Sequence changes in a minibinder against a fungal cyclin-dependent kinases regulatory subunit

The starting design is a 76-residue minibinder that has no reliably modelled position on its target, the cyclin-dependent kinases regulatory subunit from fungi. All structures here are computed rather than measured, so every effect on binding is a prediction.

Target sequence: MTPEEMGIDTSRRNPSPRPLSDNERARLEEFIDSIHYSTRYSDSEYEYRHVQLPKAMLKAIPSDYHDKSKGTLKLLWEEEWRAMGITQSLGWEHYEVHEPEPHILLFKRPLNYQPPQC

Starting binder sequence: SNELTIDFEEDDPLLLLGFLINLRRRLRGKRAPRKIRIRYTRRGRRALEAFLRRFRRYLRERGMSERDFAFEVEEE

In silico complex, binder last:
Amino acid sequence: MTPEEMGIDTSRRNPSPRPLSDNERARLEEFIDSIHYSTRYSDSEYEYRHVQLPKAMLKAIPSDYHDKSKGTLKLLWEEEWRAMGITQSLGWEHYEVHEPEPHILLFKRPLNYQPPQC
Amino acid sequence: SNELTIDFEEDDPLLLLGFLINLRRRLRGKRAPRKIRIRYTRRGRRALEAFLRRFRRYLRERGMSERDFAFEVEEE
Repeated sequence: MTPEEMGIDTSRRNPSPRPLSDNERARLEEFIDSIHYSTRYSDSEYEYRHVQLPKAMLKAIPSDYHDKSKGTLKLLWEEEWRAMGITQSLGWEHYEVHEPEPHILLFKRPLNYQPPQC
Repeated sequence: SNELTIDFEEDDPLLLLGFLINLRRRLRGKRAPRKIRIRYTRRGRRALEAFLRRFRRYLRERGMSERDFAFEVEEE
């Protein structure tokens, strides 16, 4: 299932995944152990999971990952949120931001996701 | 979909917060679930109790009640 088929607004992402420089990655390393991951809940179509970043981590995240107009992050490509240090299994998509608490990222994955066979 | 299922297996404050965020988004988009199924274990009872307190408060602030949903609670 593509992100568009999941209803994810890909126009809110960077045009393509933006890699982190070595310096940017190094600045984020101190926060990785402080990232919190919720358990999951579901509806008939998706599983949902939320990831809480330390608030100080937001200041270390490159400006290209931020949506300045909303004061939140952009929707992130998988390559981007993995590069920041978020670790979770395959199939999860960052689908929404929550403006009052911008350090919380909302993820969803199709119910019964099967990874590609390669 | 019209059903949300949430499992409280342990005390998980982020799960509670995130679920309420998701629910609020559905209500604003007029995609309210008809049914909320809650399952819990002994280890998750604290999280369930916190959820119910915040959920009821959230509903009251909007002039709603638990009666607006098909609400099922089940201990596993």

Each step applies one or more changes to the parent sequence, meaning the best binder design up to that point, and is judged against it.

Step 1 combines p.Thr5Ser in the binder's first strand with p.Leu16Ala and p.Leu23Val in its first helix. Without a settled starting position, the old residues have no assignable contacts. In the model, the set seems to help binding, and it is carried forward. Ser5 makes a backbone-to-backbone hydrogen bond with target Ser42, while Ala16 and Val23 have no lasting contact with the target. Threonine could form the same backbone bond, so the contacts do not explain the gain or single out one change.

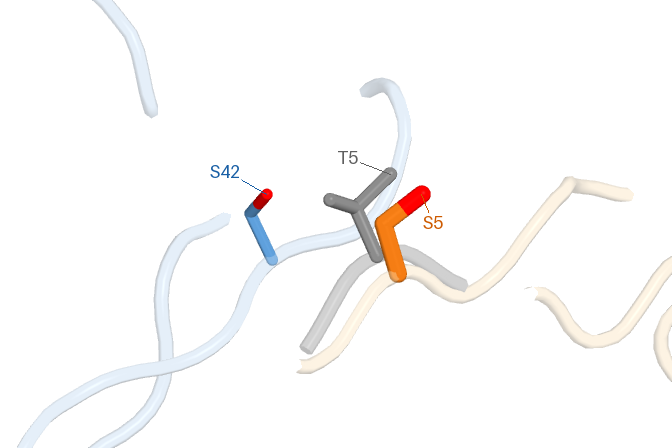
The p.Thr5Ser site beside target Ser42, with the old side chain in gray, the new one in orange and the target in blue. Throughout, dashed lines are the polar contacts of just the one model drawn; the discussion ignores those that don't recur across predictions.

Step 2 makes p.Leu17Trp in the first helix, where the leucine rests against target Ile104. The variant is predicted to bind less strongly and is set aside. It no longer docks in a dependable way, possibly because the bulky indole does not fit where a slimmer chain does.

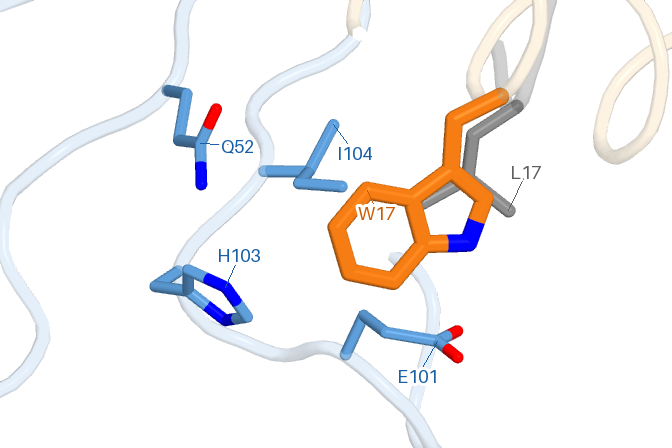
The p.Leu17Trp site with target Gln52, Glu101, His103 and Ile104.

Step 3 alters the same helix with p.Leu17Asn, p.Gly18Lys and p.Arg25Asn. In the parent sequence, Leu17 touches target Ile104, the Gly18 backbone hydrogen-bonds to target Tyr41 and His50, and Arg25 forms a salt bridge with target Glu96. With these changes in place, predicted binding is far weaker, and they are dropped. The binder's placement becomes uncertain. Crowding at the former glycine and loss of the salt bridge are both plausible causes, but cannot be separated here.

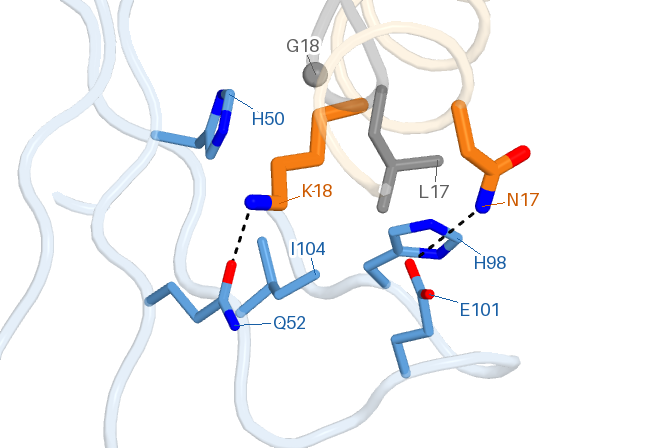
The p.Gly18Lys and p.Leu17Asn sites with target His50, Gln52, His98, Glu101 and Ile104.

Step 4 introduces p.Leu4His in the first strand, where the leucine lies against target Asp43. The prediction marks this as a worse binder, and the parent sequence stands. No clear binding arrangement emerges, which suggests that a polar ring substitutes poorly for an aliphatic chain here.

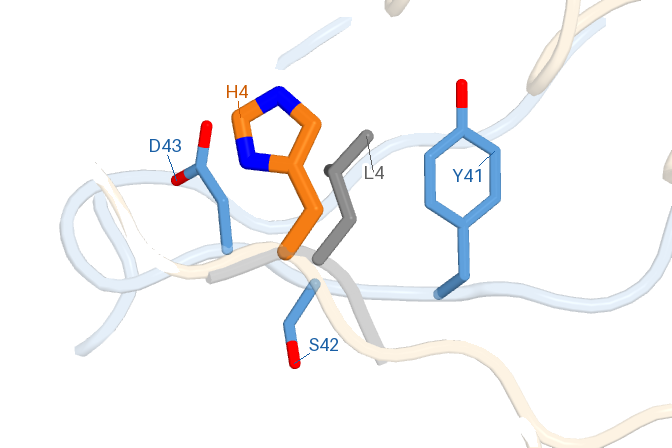
The p.Leu4His site with target Tyr41, Ser42 and Asp43.

Step 5 replaces the same leucine, still next to target Asp43, through p.Leu4Lys. When the lysine is introduced, modelled binding declines sharply, so leucine stays. A salt bridge to the aspartate might seem within reach, but the model cannot place the binder with confidence. Nonpolar packing may matter more at this position than opposite charge.

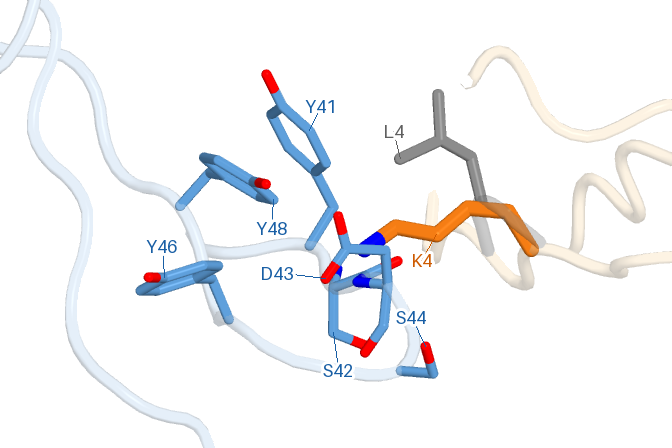
The p.Leu4Lys variant laid onto the parent's pose, with target Tyr41, Ser42, Asp43, Ser44, Tyr46 and Tyr48.

Step 6 pairs p.Ile21Leu with p.Asn22Tyr in the first helix. Ile21 sits against target His98 and Leu106, and Asn22 both touches and hydrogen-bonds to target Tyr41. The pair seems to hurt computed binding badly and is discarded. The complex is left without a well-defined geometry. A large ring at position 22 could disrupt the close polar fit with Tyr41, although the altered branching at position 21 may also contribute.

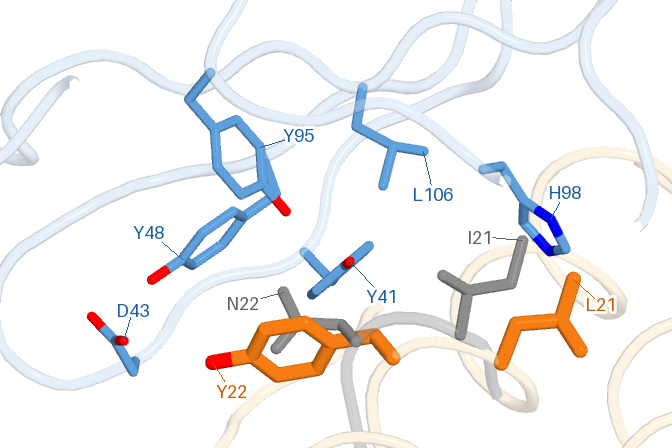
The p.Asn22Tyr and p.Ile21Leu sites with target Tyr41, Asp43, Tyr48, Tyr95, His98 and Leu106.

Step 7 makes p.Leu17Lys at the helix position that contacts target Ile104. This variant is expected to bind more strongly and becomes the parent sequence. Lys17 keeps the Ile104 contact and also reaches target Glu101, forming a salt bridge. Its flexible hydrocarbon stem probably stands in for leucine without the bulk of tryptophan, while its charged tip meets the acid.

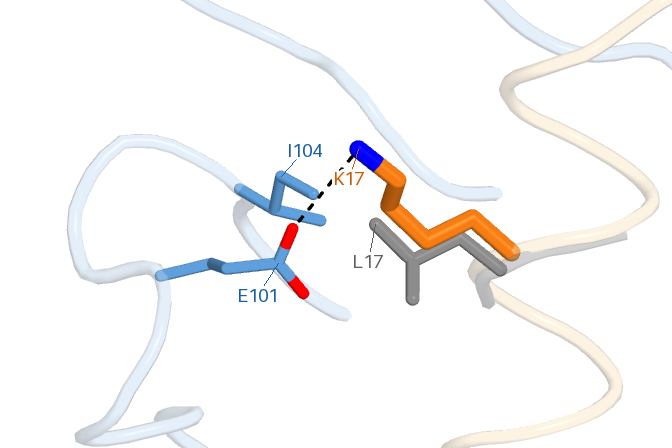
The p.Leu17Lys site with target Glu101 and Ile104.

Step 8 applies p.Lys30Gly to a binder loop residue that makes no persistent contact with the target. With glycine in place, predicted binding is stronger, and the change is kept. Gly30 does not engage the target either, so the contacts offer no explanation. Glycine may simply let the loop turn more easily.

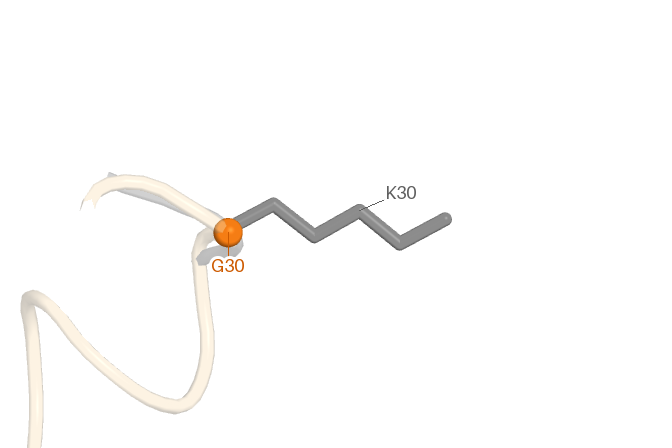
The p.Lys30Gly site, with no target residue near enough to be drawn.

Step 9 joins p.Leu4Gln in the first strand to p.Arg26Ile in the first helix. Leu4 leans on target Asp43, while Arg26 forms a salt bridge with that aspartate and a hydrogen bond to target Tyr48. The result is computed to be a much worse binder and is not retained. Gln4 hydrogen-bonds to Asp43, but Ile26 holds no stable contact. Elsewhere, binder Leu15 leaves target Ser38, and the hydrogen bonds from binder Gly18 to target His50 and from binder Asn22 to target Tyr41 disappear. Losing the arginine may loosen the helix, though the polar residue at position 4 could share the blame.

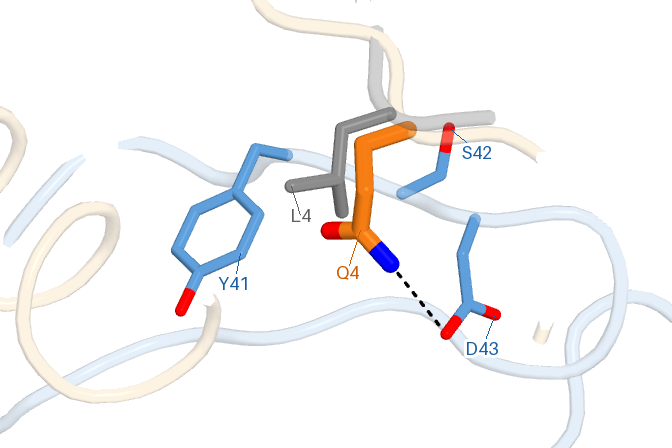
The p.Leu4Gln site with target Tyr41, Ser42 and Asp43.

Step 10 places p.Leu4Phe and p.Ile6Pro in the first strand, where Leu4 meets target Asp43 and Ile6 meets target Tyr41. When both are introduced, predicted binding falls steeply, and neither is kept. The variant finds no convincing seat on the target. Proline lacks a backbone amide hydrogen and could distort the strand beside the bond from binder Ser5 to target Ser42, but an effect of the phenylalanine cannot be excluded.

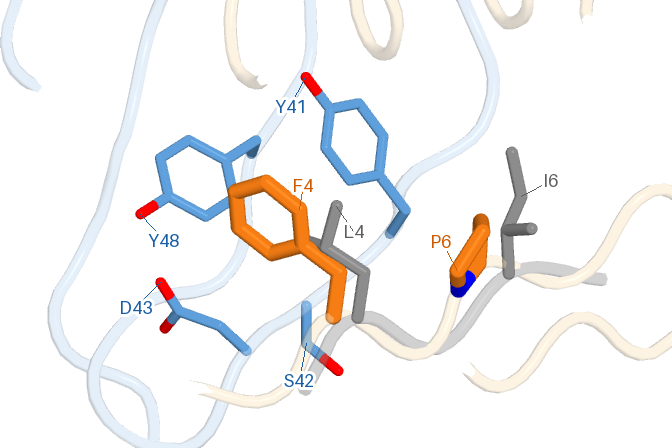
The p.Leu4Phe and p.Ile6Pro sites with target Tyr41, Ser42, Asp43 and Tyr48.

Step 11 combines p.Asp7Val in the first strand with p.Ile21Tyr in the first helix. Asp7 has no regular partner on the target, and Ile21 now touches only target His98. The pair seems to help modelled binding, and both changes are adopted. Val7 grazes target Thr39, while Tyr21 spreads across target His98, Pro100 and Leu106. Binder Lys17 loses its contact with target Ile104, and hydrogen bonds vanish between binder Asp12 and the target Thr39 backbone and between binder Gly18 and target His50. The broader aromatic packing plausibly outweighs these losses, although the tyrosine is not tested alone.

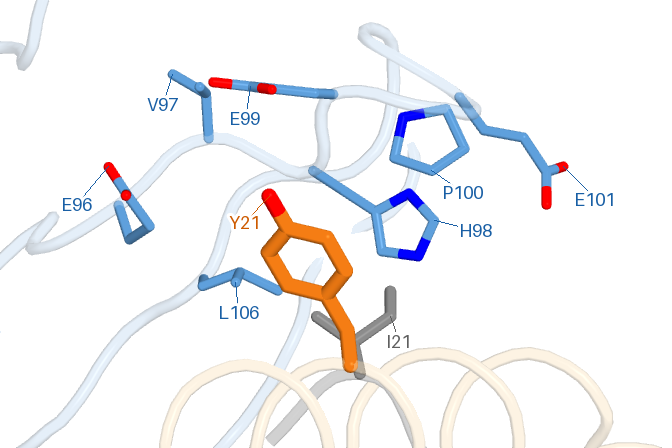
The p.Ile21Tyr site with target Glu96 through Glu101 and Leu106.

Step 12 couples p.Leu4Ile in the strand with p.Arg25Ala in the helix. Leu4 now rests on target Tyr41, and Arg25 lies along target Glu96 in a salt bridge. The variant is predicted to bind far less strongly and is rejected. Ile4 touches both Tyr41 and Asp43 of the target, whereas Ala25 has no sustained contact. The missing charge pair is the likelier cause, though this step alone cannot establish that.

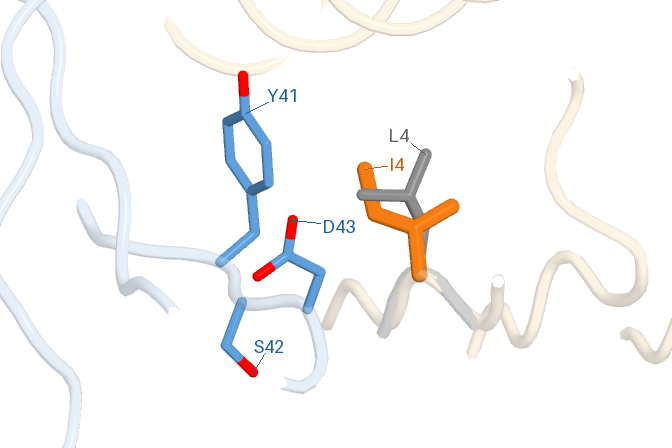
The p.Leu4Ile site with target Tyr41, Ser42 and Asp43.

Step 13 makes p.Arg26Lys, replacing the helix arginine that pairs with target Asp43 and hydrogen-bonds to target Tyr48. With lysine in place, computed binding is about the same, and the parent sequence keeps arginine. Lys26 preserves the salt bridge but not the hydrogen bond. Binder Asn22 shifts its packing from target Tyr41 to Tyr48, and binder Arg25 gains contact with target Tyr95. The positive charge appears to be the main requirement here.

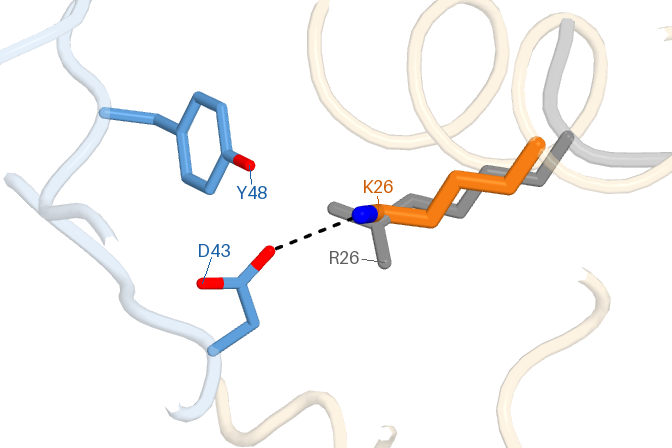
The p.Arg26Lys site with target Asp43 and Tyr48.

Step 14 tests p.Leu4Ile alone, at the strand leucine that contacts target Tyr41. The prediction is a neutral change, which is not taken up. Ile4 keeps that contact and adds target Asp43, so either aliphatic chain seems to serve. The comparison points to p.Arg25Ala as the source of the large loss in step 12.

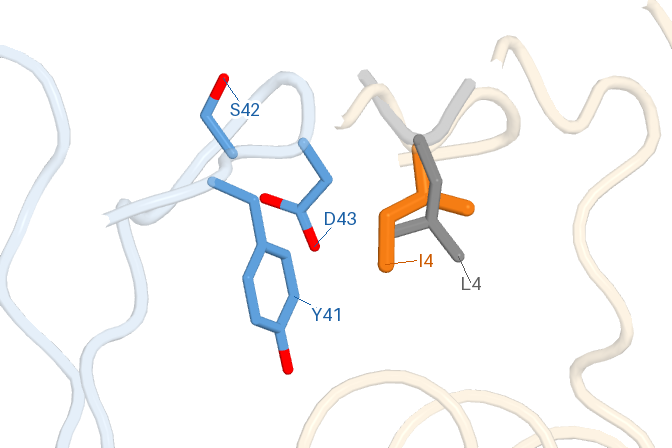
The p.Leu4Ile change beside target Tyr41, Ser42 and Asp43.

Step 15 introduces p.Ala70Glu in the binder's third strand, where the alanine has no consistent target contact. When glutamate is introduced, predicted binding holds steady, and the parent sequence is unchanged. Glu70 also finds no partner on the target, which probably explains why the added charge matters little.

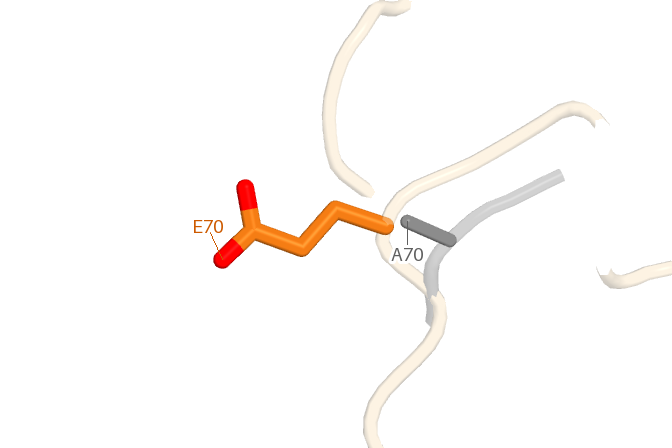
The p.Ala70Glu site, with no target residue close enough to show.

Step 16 combines p.Leu4Ile with p.Glu9Pro. Leu4 lies on target Tyr41, and Glu9, in a binder loop, makes no lasting target contact. The model rates this a better binder, and both changes are kept. Ile4 again contacts target Tyr41 and Asp43, while Pro9 only brushes target Thr39. Because p.Leu4Ile alone is neutral, the proline appears responsible, at least alongside isoleucine. So light a contact explains little, and stiffening of the loop is one possible reason.

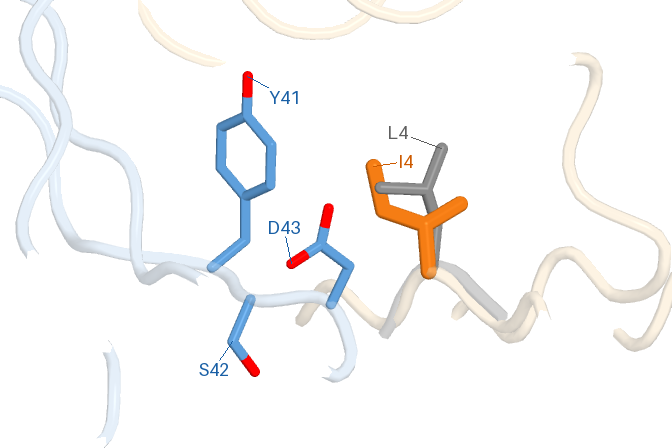
The p.Leu4Ile position, shown with target Tyr41, Ser42 and Asp43.

The best design overall is the product of step 16, carrying p.Leu4Ile, p.Thr5Ser, p.Asp7Val, p.Glu9Pro, p.Leu16Ala, p.Leu17Lys, p.Ile21Tyr, p.Leu23Val and p.Lys30Gly. It is predicted to bind far better than the starting design, and its interface is modelled with confidence.

Final binder sequence: SNEISIVFPEDDPLLAKGFLYNVRRRLRGGRAPRKIRIRYTRRGRRALEAFLRRFRRYLRERGMSERDFAFEVEEE

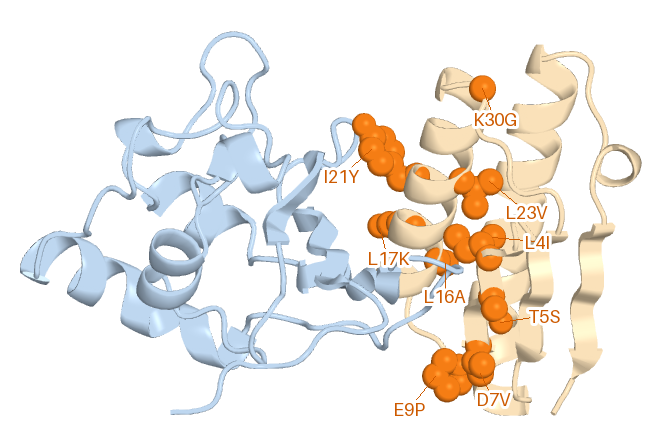
The whole final complex, with the target in pale blue, the binder in pale orange and side chains that differ from the start as orange spheres.

For this target, the predictions favor a strand and a helix that together surround target Tyr41, using binder Ile4, Ile6, Leu15, Phe19 and a hydrogen-bonding Asn22, while the Ser5 backbone pairs with target Ser42. Position 4 suits leucine or isoleucine. Binder Leu14 nestles among target His36 to Ser38, His50 to Gln52 and Ile104, and binder Asp12 hydrogen-bonds to target His36, although neither position is varied.

Along the helix, the predictions favor long, positively charged side chains facing the target's acids: Lys17 for Glu101, Arg25 for Glu96, and arginine or lysine at position 26 for Asp43. Tyrosine at position 21, adopted together with Val7, covers target His98, Pro100 and Leu106 and hydrogen-bonds to the target Val97 backbone in the final model. Pro9 and Gly30 are favored in the binder's loops despite little or no contact. The predictions argue against histidine or lysine at position 4, tryptophan at 17 and removal of the arginine at 25. Proline at 6, lysine at 18, tyrosine at 22 and isoleucine at 26 also warrant caution, though each is seen only alongside other changes.